Researcher: The surface this binder covers is a patch of strands, bordered by loops and helical residues, on the ribosomal silencing factor RsfS from Flavobacteriales.

The target sequence is: MNPITPPPTEALTQAIVEGLDSLKAHDIVSLDLRPLTHAIASTFVIASGTSRTQVEALARSVEATTTTTLNERPWGVHGLRGGEWVILDYSDVVVHIFHDESRAHYALEELWGDAPAQHHKAQENA

The starting minibinder, of 64 residues, is: SSEYVRRLIATAIEVVRENPGKSHAELWELHLQRLEERGIDIENEPFIYLIFSIVARVVEELAQ

Backbone model:
Amino acid sequence: MNPITPPPTEALTQAIVEGLDSLKAHDIVSLDLRPLTHAIASTFVIASGTSRTQVEALARSVEATTTTTLNERPWGVHGLRGGEWVILDYSDVVVHIFHDESRAHYALEELWGDAPAQHHKAQENA
Amino acid sequence: SSEYVRRLIATAIEVVRENPGKSHAELWELHLQRLEERGIDIENEPFIYLIFSIVARVVEELAQ
Repeated sequence: MNPITPPPTEALTQAIVEGLDSLKAHDIVSLDLRPLTHAIASTFVIASGTSRTQVEALARSVEATTTTTLNERPWGVHGLRGGEWVILDYSDVVVHIFHDESRAHYALEELWGDAPAQHHKAQENA
Repeated sequence: SSEYVRRLIATAIEVVRENPGKSHAELWELHLQRLEERGIDIENEPFIYLIFSIVARVVEELAQ
């Protein structure tokens, strides 16, 4: 009965994954950070694109999908011009879109290796 | 390098401590400005942002 309620983290994560999947991102993983650190975010969503152009397009697709389905826009977008690593910050959910080589280089998932992870089956939807 | 990361952390701590009451977006802009003034490399924005966001939360927790 609350007329103004932020979307639940799960609904936002689902819309983000749909935006990534629609342009064929691969290795889409969500990490549940709540057991490890409540200070930064509840969830990281991490995905890869094969080119800088695709990384930019993935970021735009995510923003468009969250806007159209949930009326949510990212609070901040960082790295878009470079196309190697883009962060879309939705506060409780933070999206990391990497070019393949950059994902391996930074190994961001190792920093939160103890976080419960969900792998989204993007290859089956391609 | 570890020295580069140390400079990012130290600068972020200064900015957050010196500017109480500023929004996250305002602190981020001040952080970038100070890095630039000091000649610290700002090309890798998402890396710098990730470090900044962690430091800002930690500094705010230690203050209260």

Modeller: The binder meets that patch mainly through its third helix. All structures and binding effects here come from computational prediction, not laboratory measurement. Each variant is compared with the baseline, the best design so far.

Researcher: Would you expect R57L to bind less well than the starting design?

Modeller: Yes, weaker binding is expected. The binder's R57, on helix 3, hydrogen-bonds to the backbone of A39 in a target loop. A leucine side chain cannot make that bond, which may explain the loss, though the variant has no reliable pose to inspect.

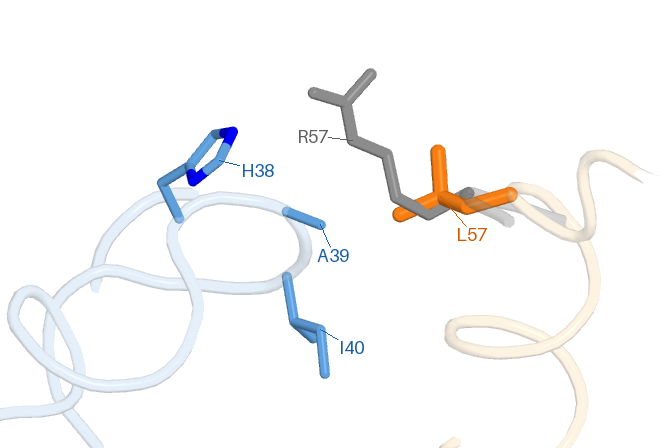
R57L is overlaid on the baseline pose, with the old side chain gray, the new one orange and target residues H38, A39 and I40 blue. Each close-up shows one of several predicted models, with close polar atoms joined by dashes; the text follows the consensus of the predictions, so the two can differ.

Researcher: Is binding stronger or weaker with F47Y?

Modeller: Far weaker, by prediction. F47, on binder helix 3, rests against the target's W85 and Y106. Tyrosine adds only a hydroxyl, which might be costly to bury there, but the variant cannot be placed confidently enough to tell.

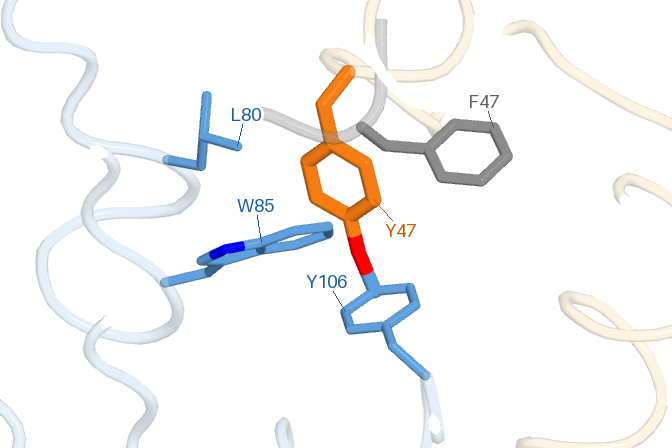
F47Y is shown with target residues L80, W85 and Y106.

Researcher: Does Y49Q favour or disfavour complex formation?

Modeller: It is predicted to disfavour it. The binder's Y49, also on helix 3, lies against H78 and D89 on the target's strands and hydrogen-bonds to D89. No dependable pose emerges for glutamine, which can form hydrogen bonds but probably cannot replace the ring's packing and reach.

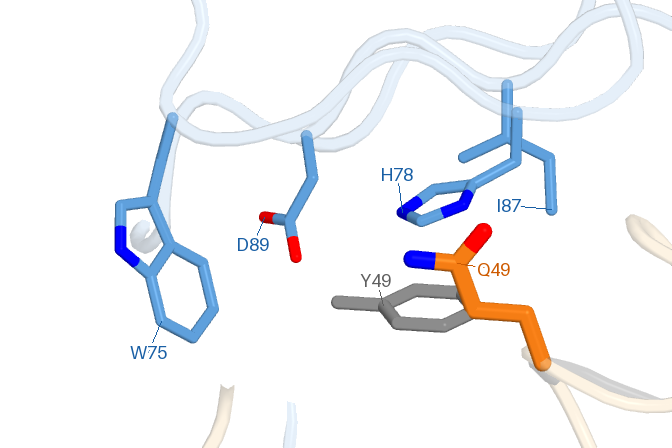
Y49Q is overlaid on the baseline pose beside target residues W75, H78, I87 and D89.

Researcher: What's the likely effect of I54R?

Modeller: A loss in predicted binding. I54 on binder helix 3 makes a hydrophobic contact with I40 in a target loop. A long, charged side chain presumably suits that spot poorly, although how this variant would sit is uncertain.

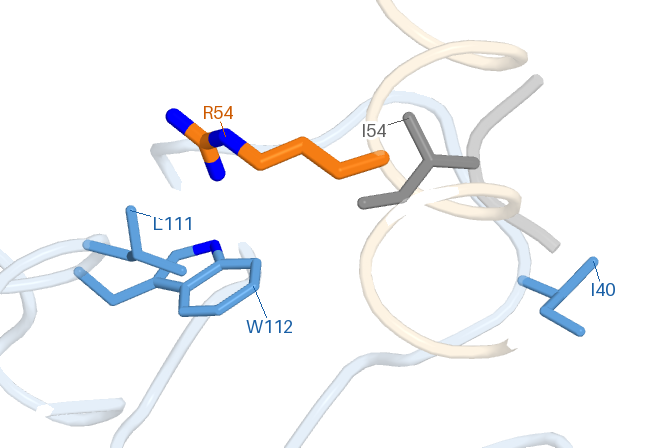
I54R is shown with target residues I40, L111 and W112.

Researcher: Were the binder to carry E45D, how would it fare?

Modeller: Better in the prediction, so this becomes the baseline. At the start of helix 3, aspartate keeps glutamate's hydrogen bond and packing with the target's H78. Further along, the binder's I54 gains contact with the target's W112, so the shorter side chain may let the helix settle differently.

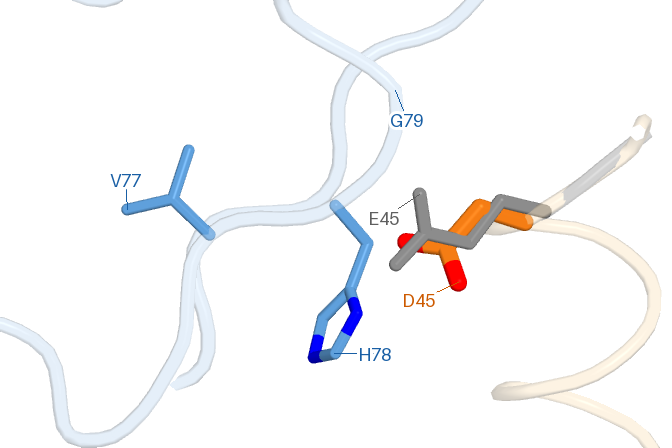
E45D is shown with target residues V77, H78 and G79.

Researcher: Does P46L make the association less stable?

Modeller: Yes, much less stable, as modelled. The binder's P46, early in helix 3, nestles against the target's G79, W85 and I87. Proline's compact ring plausibly suits both this close approach and the helix's first turn. With the larger leucine, no convincing bound arrangement appears.

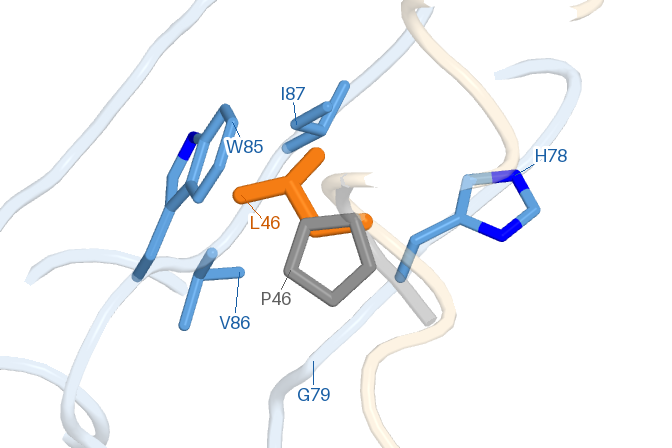
P46L is overlaid on the baseline pose near target residues G79, W85 and I87.

Researcher: Would you anticipate poorer binding from A56K?

Modeller: No, better binding is predicted, and A56K is carried forward. Neither alanine nor lysine at this helix 3 position keeps a lasting contact with the target, so the contacts don't explain the gain.

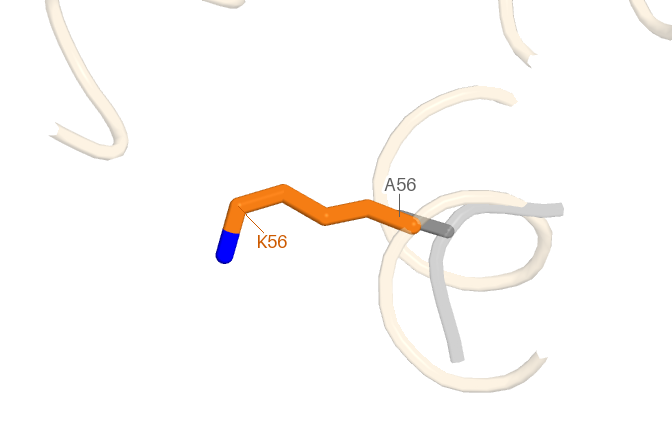
A56K is shown with no target residue close enough to draw.

Researcher: Which word fits binding with S53R, stronger or weaker?

Modeller: Stronger, by a large predicted margin, and it joins the baseline. The binder's S53, midway along helix 3, only grazes the target's I40 and D89. Arginine forms a salt bridge with D89 and hydrogen-bonds to the target backbone at I40 and S91. Its length and positive charge apparently let it engage polar groups that serine can hardly reach.

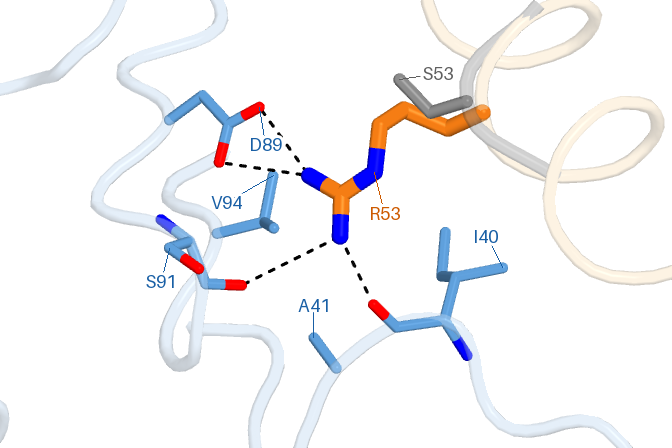
S53R is shown with target residues I40, A41, D89, S91 and V94.

Researcher: Is complex formation favoured or disfavoured by I13T+D45E+E61A?

Modeller: Favoured, according to the prediction, and all three enter the baseline. Binder position 13, in helix 1, has no steady target contact before or after. Position 45 returns to glutamate, still packing and hydrogen-bonding with the target's H78. Late in helix 3, E61A gives up a hydrogen bond to the target's H38 but still rests against it. These contacts don't account for the gain, and no single mutation can take the credit.

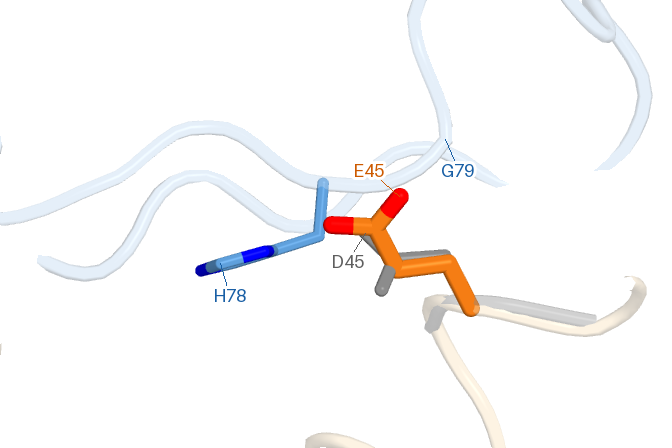
D45E is shown with target residues H78 and G79.

Researcher: What is L50W likely to do?

Modeller: A large loss in binding is expected. L50, on binder helix 3, touches the target's W85 and W112. Tryptophan keeps those partners and adds the target's I40, F44, I87, H96 and L108, while the binder's R53 gains packing against target D89. More contacts need not mean a better fit: the bulky ring may crowd the centre of the interface.

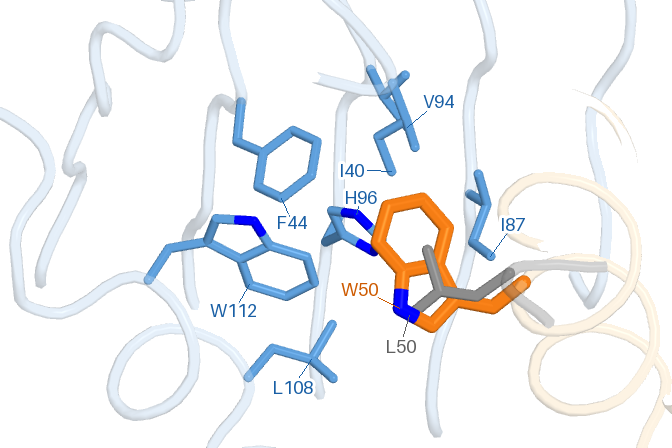
L50W is shown with target residues including I40, F44, I87, H96 and W112.

Researcher: How would a binder with A61S compare with the baseline?

Modeller: On par in predicted binding, so A61 stays. Alanine sits against the target's H38, whereas serine only brushes it, suggesting that this contact contributes little.

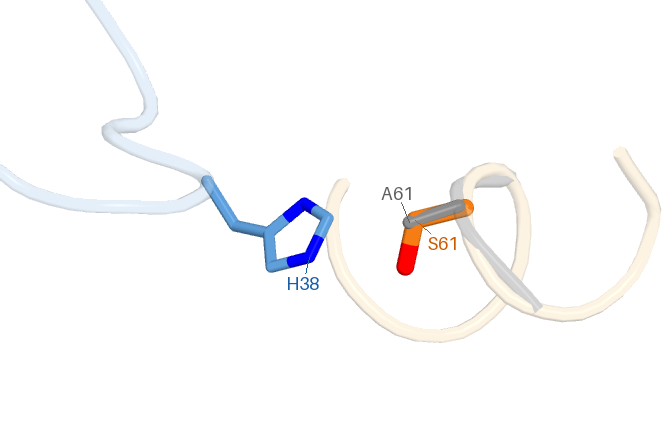
A61S is shown with target residue H38.

Researcher: Does H24Q destabilise the association?

Modeller: No, computed stability is about the same, and H24 is retained. On binder helix 2, histidine leans on the target's W75, while glutamine instead hydrogen-bonds to the target's D89. The binder's R53 also gains packing with target I40 and loses its bond to the backbone of target S91. These exchanges may roughly cancel.

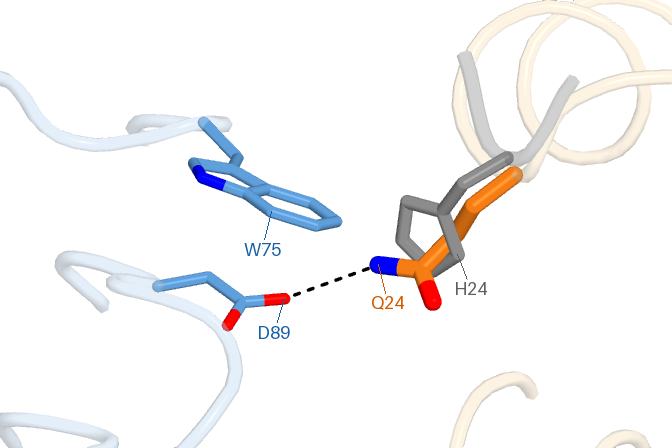
H24Q is shown with target residues W75 and D89.

Researcher: Should we expect F47M to bind less well than the baseline?

Modeller: No, comparable binding is expected, and F47 stays. Methionine keeps the contact with the target's W85 but not Y106, and the binder's L50 picks up the target's H96. Taken with F47Y, this suggests that nonpolar character matters more here than an aromatic ring.

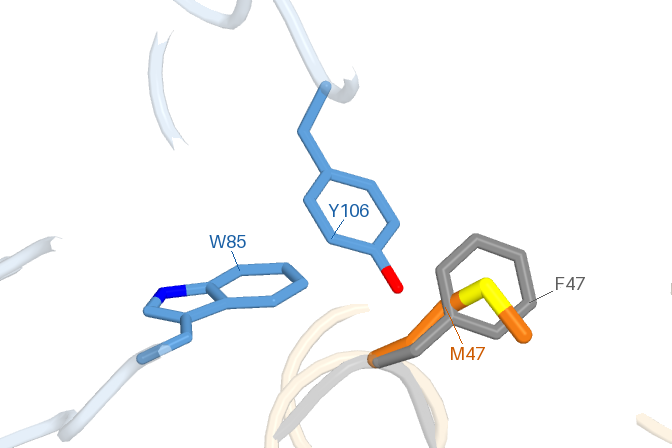
F47M is shown with target residues W85 and Y106.

Researcher: Stronger or weaker for H24N+E36R+E43D?

Modeller: Neither; predicted binding is about equal, and the baseline stands. The binder's N24 loses histidine's contact with the target's W75 and only skims D89. Binder positions 36, in helix 2, and 43, in a loop, make no persistent target contact in either form. The W75 contact again looks dispensable, though the mutations could mask one another.

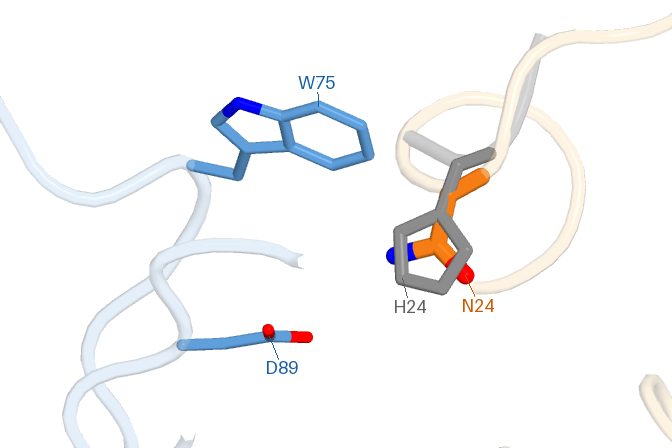
H24N is shown with target residues W75 and D89.

Researcher: Does N44H+E45N+I54R favour or disfavour the complex?

Modeller: It strongly disfavours it in the prediction, and none is kept. In the baseline, the binder's loop residue N44 hydrogen-bonds to target Y106, its E45 bonds to target H78, and its I54 lies against target I40 and W112. The variant has no trustworthy pose. I54R is unfavourable alone in the starting design and may contribute, but the blame cannot be apportioned.

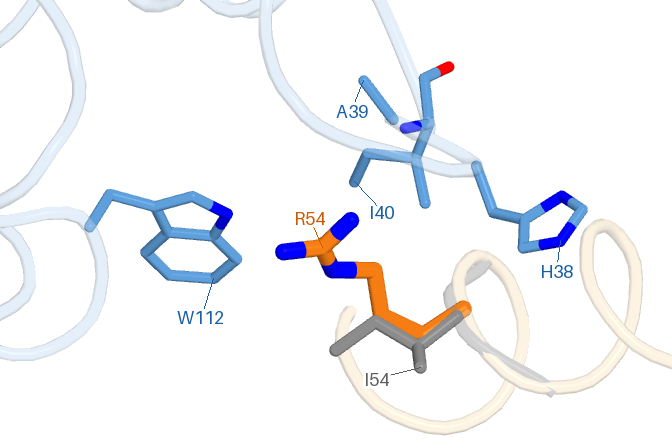
I54R is overlaid on the baseline pose beside target residues H38, A39, I40 and W112.

Researcher: What effect is likely from S1M+H24D+I42T?

Modeller: A drop in modelled binding, so the baseline holds. Binder loop positions 1 and 42 have no stable target contact either way, and D24 loses the target's W75 without finding another partner. Elsewhere, the binder's E45 stops packing against target H78, and its R57 loses the backbone bond to target A39. Since neutral replacements at 24 seem tolerated, aspartate might be repelled by the target's D89, but this variant doesn't isolate that.

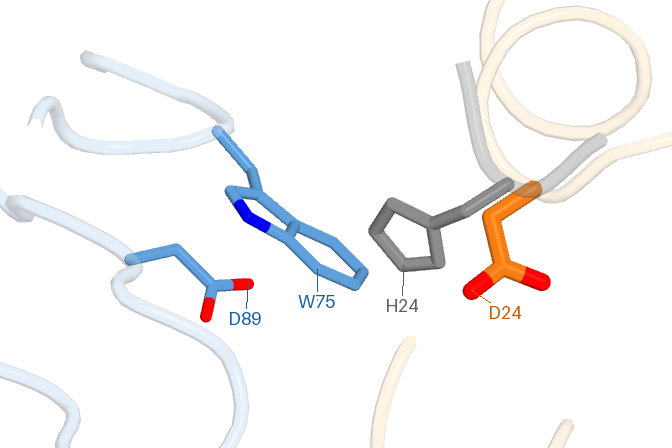
H24D is shown with target residues W75 and D89.

Researcher: If the binder carried P46N, how would it do?

Modeller: It is predicted to do far worse, so proline stays. Asparagine hydrogen-bonds to the target backbone at H78, G79 and W85, and packs against H78, W85 and I87, while the binder's E45 loses its packing with H78. The new bonds may not repay the cost of burying a polar group. With leucine also unfavourable, proline's shape and rigidity seem to be what matter.

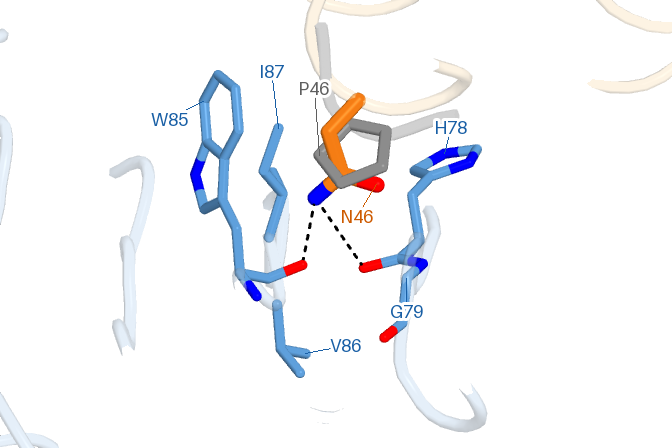
P46N is shown with target residues H78, G79, W85, V86 and I87.

Researcher: Is the association less stable with I54W?

Modeller: Yes, computed stability falls sharply, and I54 remains. Isoleucine touches the target's I40 and W112, whereas tryptophan keeps only I40. The binder's L50 gains target H96, but its F47 loses target Y106, hinting that the large ring shifts the helix. Alongside I54R, this points to a site for a moderately sized hydrophobic residue.

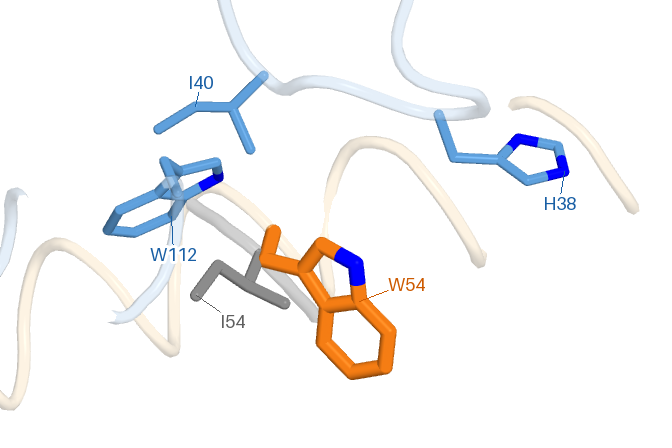
I54W is shown with target residues H38, I40 and W112.

Researcher: Which design comes out best overall?

Modeller: The one carrying I13T+S53R+A56K+E61A, with position 45 back at its original glutamate. Its interface is modelled with confidence, and its predicted binding is far better than the starting design's.

Its sequence is: SSEYVRRLIATATEVVRENPGKSHAELWELHLQRLEERGIDIENEPFIYLIFRIVKRVVEALAQ

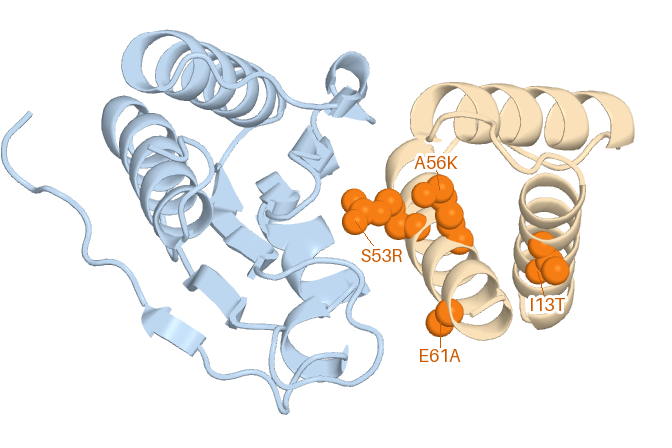
The whole final complex is shown with the target pale blue, the binder pale orange and side chains that differ from the start as orange spheres.

Researcher: What does this target want from a binder?

Modeller: The predictions favour a helix that combines closely fitted nonpolar side chains with long polar ones. On the binder, that means proline at 46 against the target's G79, W85 and I87, phenylalanine or methionine at 47 against W85, and leucine at 50 and isoleucine at 54 across the target's W85, W112 and I40.

For polar contacts, they favour arginine at 53 reaching the target's D89 and nearby backbone, tyrosine at 49 bonding to the same aspartate, and arginine at 57 bonding to the backbone of target A39. Either acidic residue at 45 engages the target's H78, while binder positions 24 and 61 allow some latitude.

They argue against tryptophan at 50 or 54, arginine at 54, tyrosine at 47, replacing the proline, and possibly a negative charge at 24. At the centre of this surface, the fit of a side chain appears to matter more than how much of the target it touches.